Q: A histidine on one of the target's helices sits among five side chains of a small helical binder. The target is a GYD domain-containing protein from Chloroflexota.

Target: MKHMAILTHGPETCAAAIAEIGDKANSALAQLEVGSEKNGVTIEGFWVDPPGHQFYLLADAPNAHAVSQLTVELQLFHWNTVDIHAVITVEEARSLIAH

Starting binder: GAEEYLKKAAEAKDGEEAAFFLSKAFSVILDKGSFSEDDVDAFLEAARQLLNIARNSSGAARRIAAYLIKLSIQELRQMGEYDLLSKVEEILSQ

The predicted pose of the binder on its target:
């Protein structure tokens, strides 16, 4: 099932403001493939909005806990507020209501 | 399965590690699609332990535990598991 995870931080806890946070962000990117495999997560997209201080992660996973486990293991949860939503495409939604 | 992760959570070095293993327990149970009486008992035990972490910890452990409870409620509601949801909500009200 597809999940959209929205990760939000403040300007004072941003990778651009604090070198230690920048190191964590770089480590998370370096570990992303291994961490996703360990947690049964397939990354379909991973984006940053630097002015908005947000990350957007589109992941295919068995449930939202697998996505949450990934964000904790990558130490993203530790400096971001994490919000995970199960999502479907508009085409999938049309199929559900076509009956 | 879930019992293994409940044991690992009980032996965890800190609240963050405990919450991580409790999340694994939730994942294993939720993936089954139908819940035995033992699965219900394990789910409720994991919820009680997470609540204890959320009430008695600070920092990342507290935030992780609180979010995992919220996330599990959302998943139970999405699955239509209203009997188990009611039991979890009763634990939270204590």
């Amino acid at each position: 099932m597809k999940h959209m995870a929205i990760l939000t931080h403040g300007p004072e806890t941003c990778a651009a403001a604090i070198a230690e946070i920048g190191d964590k962000a770089n480590s998370a990117l370096a570990q992303l493939e291994v961490g996703s495999e360990k947690n049964g997560v397939t990354i379909e997209g991973f984006w940053v909005d630097p002015p908005g201080h947000q990350f957007y992660l589109l992941a295919d996973a068995p449930n939202a806990h697998a996505v949450s486990q990934l964000t904790v293991e990558l130490q993203l949860f530790h400096w971001n507020t994490v919000d995970i939503h199960a999502v479907i495409t508009v085409e999938e939604a049309r199929s559900l209501i076509a009956h | 399965g879930a019992e293994e992760y409940l044991k690992k959570a009980a032996e965890a070095k800190d609240g963050e590690e405990a919450a991580f293993f409790l999340s694994k327990a939730f994942s294993v149970i939720l993936d089954k699609g139908s819940f035995s009486e033992d699965d219900v008992d394990a789910f409720l035990e994991a919820a009680r332990q997470l609540l204890n972490i959320a009430r008695n910890s600070s920092g990342a452990a507290r935030r992780i535990a609180a979010y995992l409870i919220k996330l599990s409620i959302q998943e139970l509601r999405q699955m239509g598991e209203y009997d188990l949801l009611s039991k979890v909500e009763e634990i939270l009200s204590q």

How do they meet?

A: The binder's second helix lies against target N63, H65 (that histidine) and Q69. Its fourth runs past target A64, H65, V72 and F77 to a strand carrying V82 and I84. All structures and binding outcomes here are computed, and none is measured.

Q: True or false: D31E with Y67E changes predicted binding very little from this working design.

A: False; it deteriorates sharply, with no reliable pose. Binder D31 originally hydrogen-bonds to target N63, while binder Y67 rests on target F77 and V82 and bonds to the I84 backbone. Glutamate probably suits that greasy patch poorly, though neither substitution is isolated.

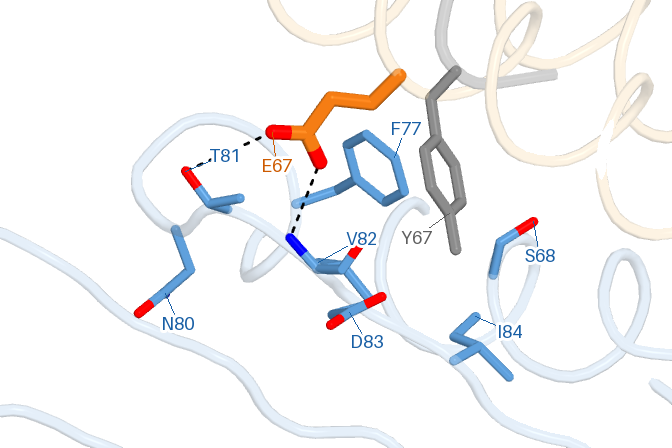
Y67E near target F77, V82 and I84, with the old side chain gray, the new orange and target residues blue. Throughout, dashed lines are the polar contacts of just the one model drawn; a bond that most other predictions lack is treated as absent in the text.

Q: Say what S23L with E75K does to the interaction.

A: It is predicted to loosen greatly, leaving no credible placement. Leucine cannot make the serine's side-chain hydrogen bonds to target H65 and Q69. Lysine reverses the charge of a residue that bonds to the target's A64 backbone. Either could matter.

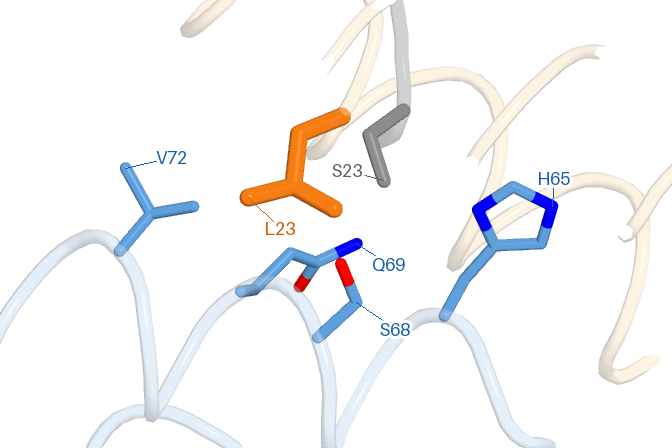
S23L, overlaid on the earlier pose, near target H65 and Q69.

Q: Is the A60P, E75K mutant expected to keep, gain or lose binding?

A: Likely to lose a great deal, and its position is uncertain. Binder A60 only grazes target H78, but proline may disturb its helix. The charge reversal beside target A64 is also suspect again.

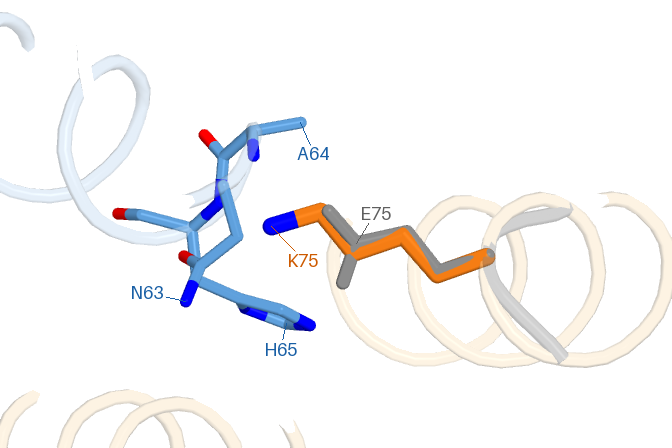
E75K, overlaid on the earlier pose, near target N63, A64 and H65.

Q: What's K24Q with S72P likely to do to binding?

A: Likely diminish it severely; no convincing complex emerges. Binder K24 starts out hydrogen-bonded to target Q69, and binder S72 to target H65. Proline removes that hydroxyl and may kink the fourth helix.

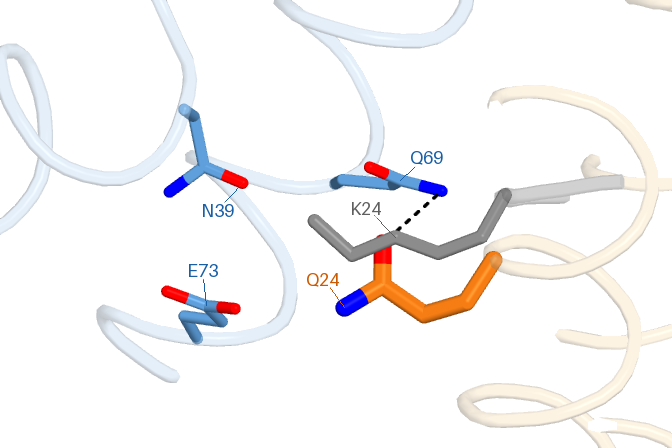
K24Q near target N39, Q69 and E73.

Q: Does binding get worse or better with K24R and E75W?

A: Much worse, most likely, with no settled pose. Arginine keeps the positive charge near target Q69, whereas tryptophan puts a bulky ring where glutamate meets the target's A64 backbone. That looks harsher, but their effects cannot be separated.

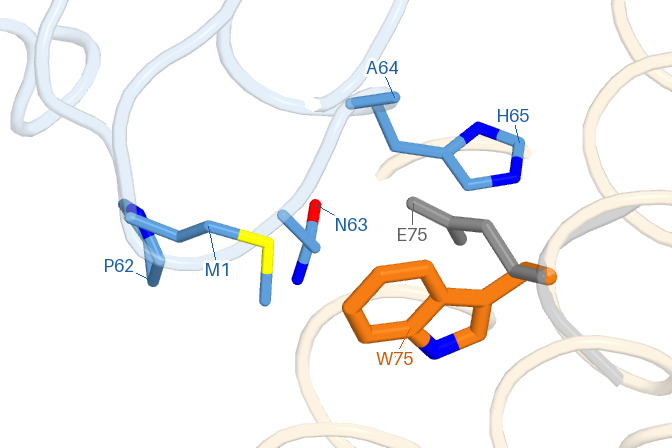
E75W, overlaid on the earlier pose, near target N63, A64 and H65.

Q: True or false: F26S, S27H and E75N together barely alter predicted binding.

A: False; it falls steeply, and the binder has no dependable placement. The mutant removes a ring from target H65, enlarges a serine bonded to target N63 and Q69, and shortens the side chain reaching target A64. Any might contribute.

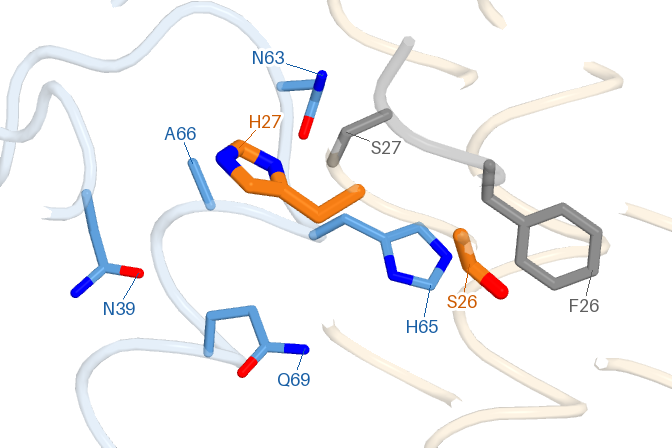
S27H and F26S near target N63, H65 and Q69.

Q: Say what K24T with L71H does to the interaction.

A: It loosens greatly in the model, with no trustworthy pose. Threonine may be too short to reach target Q69, and polar histidine may fit poorly where leucine lies against target A64 and H65.

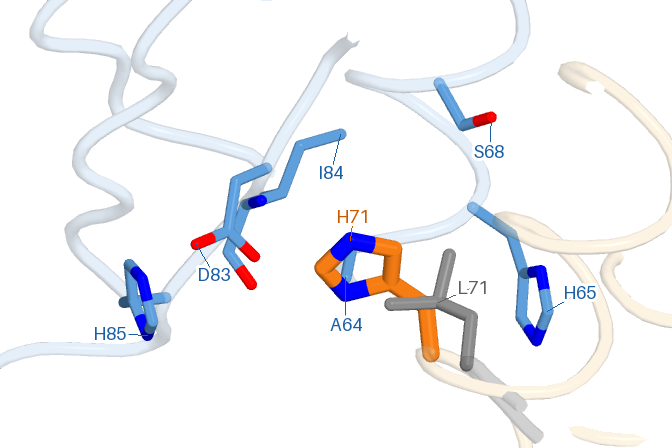
L71H near target A64, H65 and I84.

Q: Should F20L, Q78L and E81K keep, gain or lose binding?

A: Likely to gain, so this becomes the working design. Binder L20 retains the phenylalanine's contacts with target Q69 and V72, though not E73. Binder K24 trades its hydrogen bond to target Q69 for a salt bridge with E73, perhaps given room by the smaller leucine, and binder L71 adds contact with target I84. Binder L78 only brushes the target and K81 makes no lasting contact. No single substitution can take the credit.

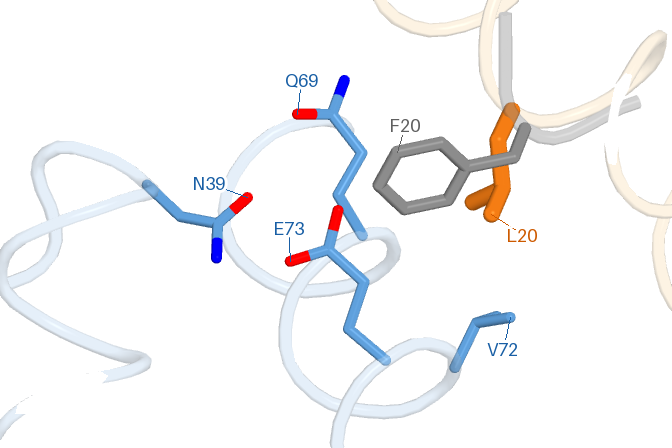
F20L near target Q69, V72 and E73.

Q: What are L68M, L71Y and E75S likely to do?

A: Likely weaken binding drastically, leaving the pose unresolved. Both leucines lie against target H65, so longer or bulkier replacements may crowd it. Serine may fall short of the target's A64 backbone.

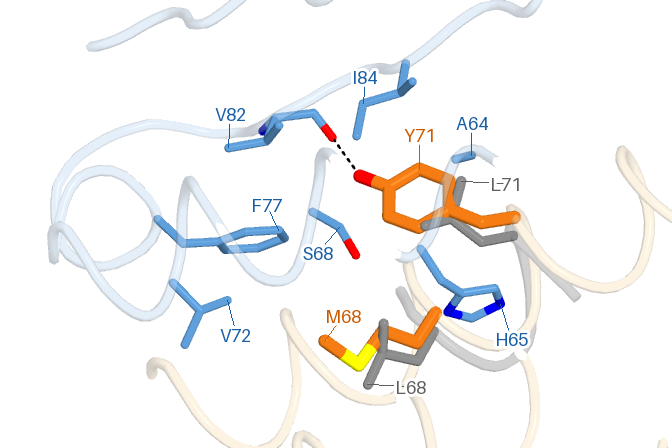
L71Y and L68M near target A64, H65 and I84.

Q: Is binding worse or better with K24Q and L78F?

A: Worse, most likely. Binder F78 settles against target M1, but neutral Q24 loses the salt bridge to target E73 and hardly reaches Q69. Binder S27 also loses its bond to target Q69, and binder L71 its contact with target I84. The missing charge is a plausible cause.

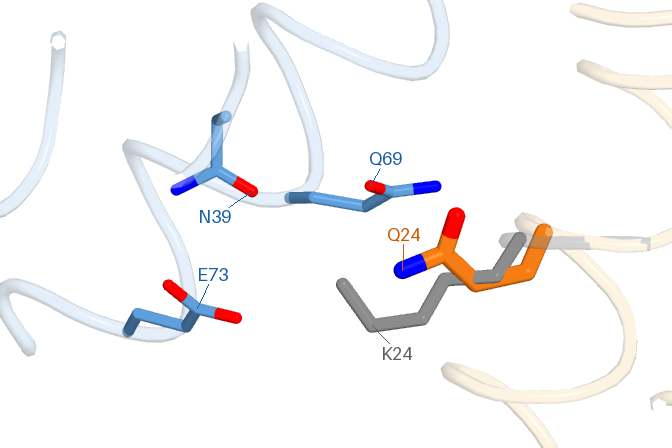
K24Q near target N39, Q69 and E73.

Q: True or false: A60V with L78R leaves predicted binding much the same.

A: False; it improves, and both carry forward. Binder V60 rests on target H78 and binder R78 on target M1, where their predecessors scarcely touch. The added contact may outweigh binder E75 losing its bond to the target's A64 backbone. Phenylalanine also reaches M1, so that contact alone guarantees nothing.

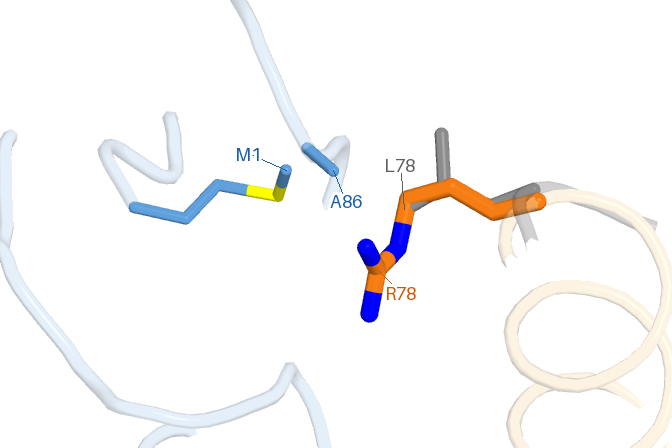
L78R near target M1 and A86.

Q: Say what L20F with Y67E does to the interaction.

A: The model has it loosening greatly. Binder F20 touches the same target residues as leucine, but binder E67 keeps only target F77, losing V82, D83 and the I84 backbone bond. Binder K24's salt bridge also goes, and new polar contacts, including binder K70 with target D83, fail to compensate. Both Y67E mutants fare badly, which suggests the tyrosine matters.

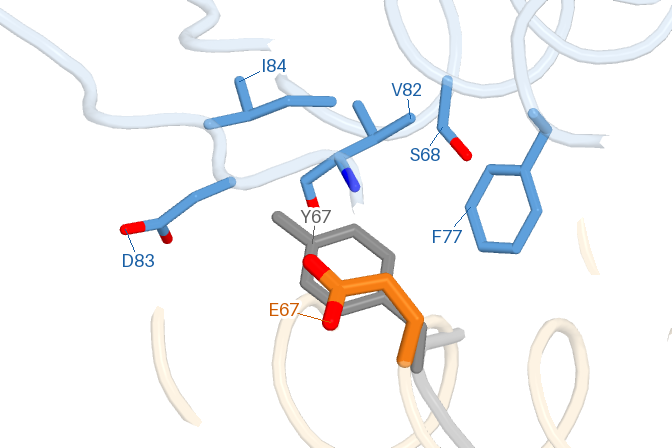
Y67E near target F77, V82, D83 and I84.

Q: Is L71H with E75Q expected to keep, gain or lose binding?

A: Likely to lose heavily, with no reliable pose. Both original side chains lie against target A64, and the leucine also meets target H65. Histidine and tyrosine at binder position 71 both accompany steep losses, hinting that rings fit poorly there.

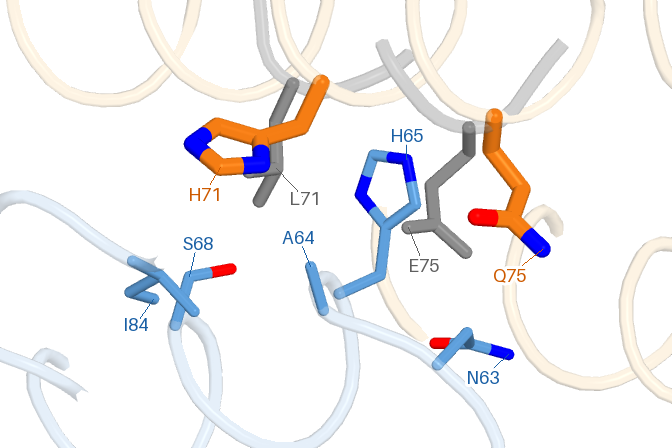
L71H and E75Q near target N63, A64 and H65.

Q: What's L20I with D31R likely to do to binding?

A: Likely diminish it greatly. Binder L20 spans target Q69, V72 and E73 in the working design, but isoleucine, branching nearer the backbone, reaches only V72. Binder R31 leans on target P62, which aspartate merely skims. Lost packing or the reversed charge could be responsible.

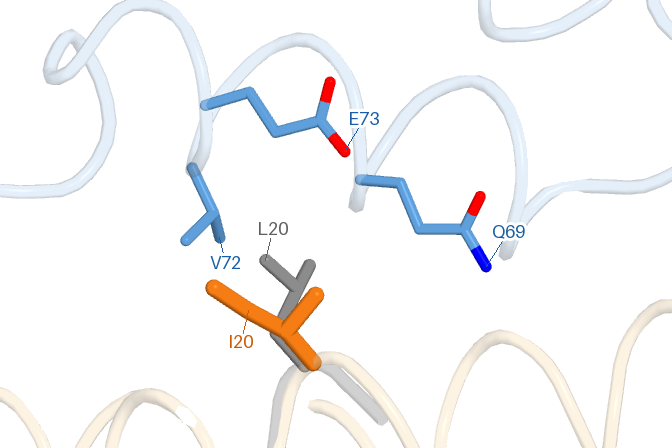
L20I near target Q69, V72 and E73.

Q: Does binding get worse or better with F43Y and L68D?

A: Better, most likely, making this the working design. Binder D68 keeps leucine's contact with target H65 and adds a hydrogen bond, a natural pairing of carboxylate and histidine, while binder S23 and S72 lose bonds to it. Binder K24 gains a bond to target N39, binder Y67 one to the target's V82 backbone, and binder V60 reaches target F77. Binder Y43 has no regular target contact, though it could help indirectly.

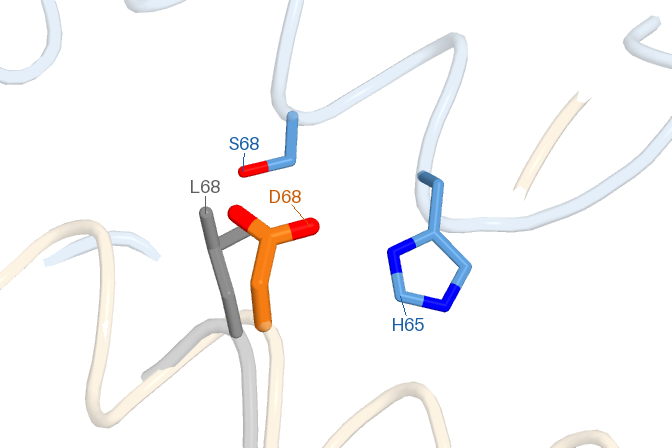
L68D near target H65 and S68.

Q: True or false: F21N with I69L changes predicted binding very little.

A: True, and the working design stays. Neither position touches the target consistently, before or after. Bonds elsewhere seem to trade evenly: those to target H65 and S68 appear, while those to N39 and the V82 backbone go.

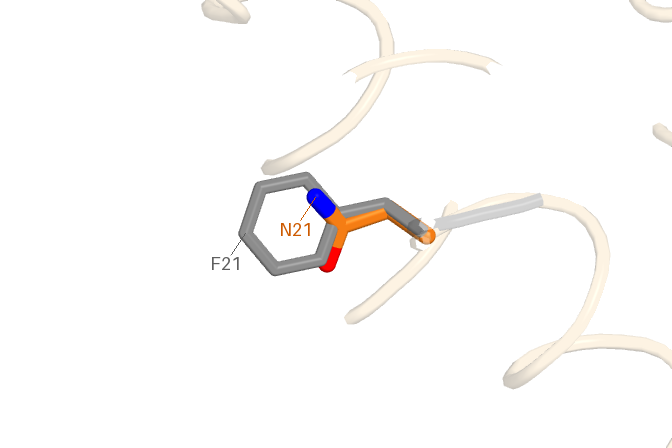
F21N, with no target residue close enough to draw.

Q: Which design is best overall?

A: The one carrying F20L, F43Y, A60V, L68D, Q78R and E81K. It is predicted to bind far better than the start, with a confidently modelled interface.

Its sequence: GAEEYLKKAAEAKDGEEAALFLSKAFSVILDKGSFSEDDVDAYLEAARQLLNIARNSSGVARRIAAYDIKLSIQELRRMGKYDLLSKVEEILSQ

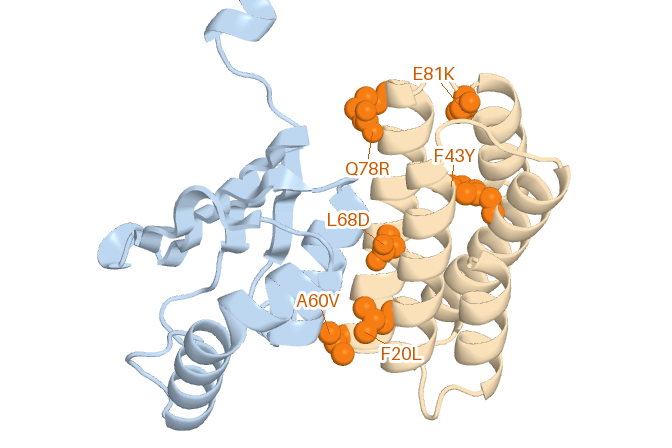
The final complex, target pale blue and binder pale orange, with side chains that differ from the start as orange spheres.

Q: What does this target want from a binder?

A: The predictions favor surrounding target H65 with binder F26, L71 and a hydrogen-bonding aspartate at 68. They favor tyrosine at binder 67, covering target F77 and V82 while bonding to the strand's backbone, with binder V60 and I64 adding nonpolar contact to F77. Binder R78 reaches target M1.

On the binder's second helix, they favor leucine at 20 against target V72, lysine at 24 opposite target E73, and small polar serines at 23 and 27 for target Q69 and N63.

They disfavor glutamate at binder 67, rings at 71, isoleucine at 20, prolines in the fourth helix and replacing binder E75 beside target A64. Every mutant combines substitutions, so each preference remains an inference.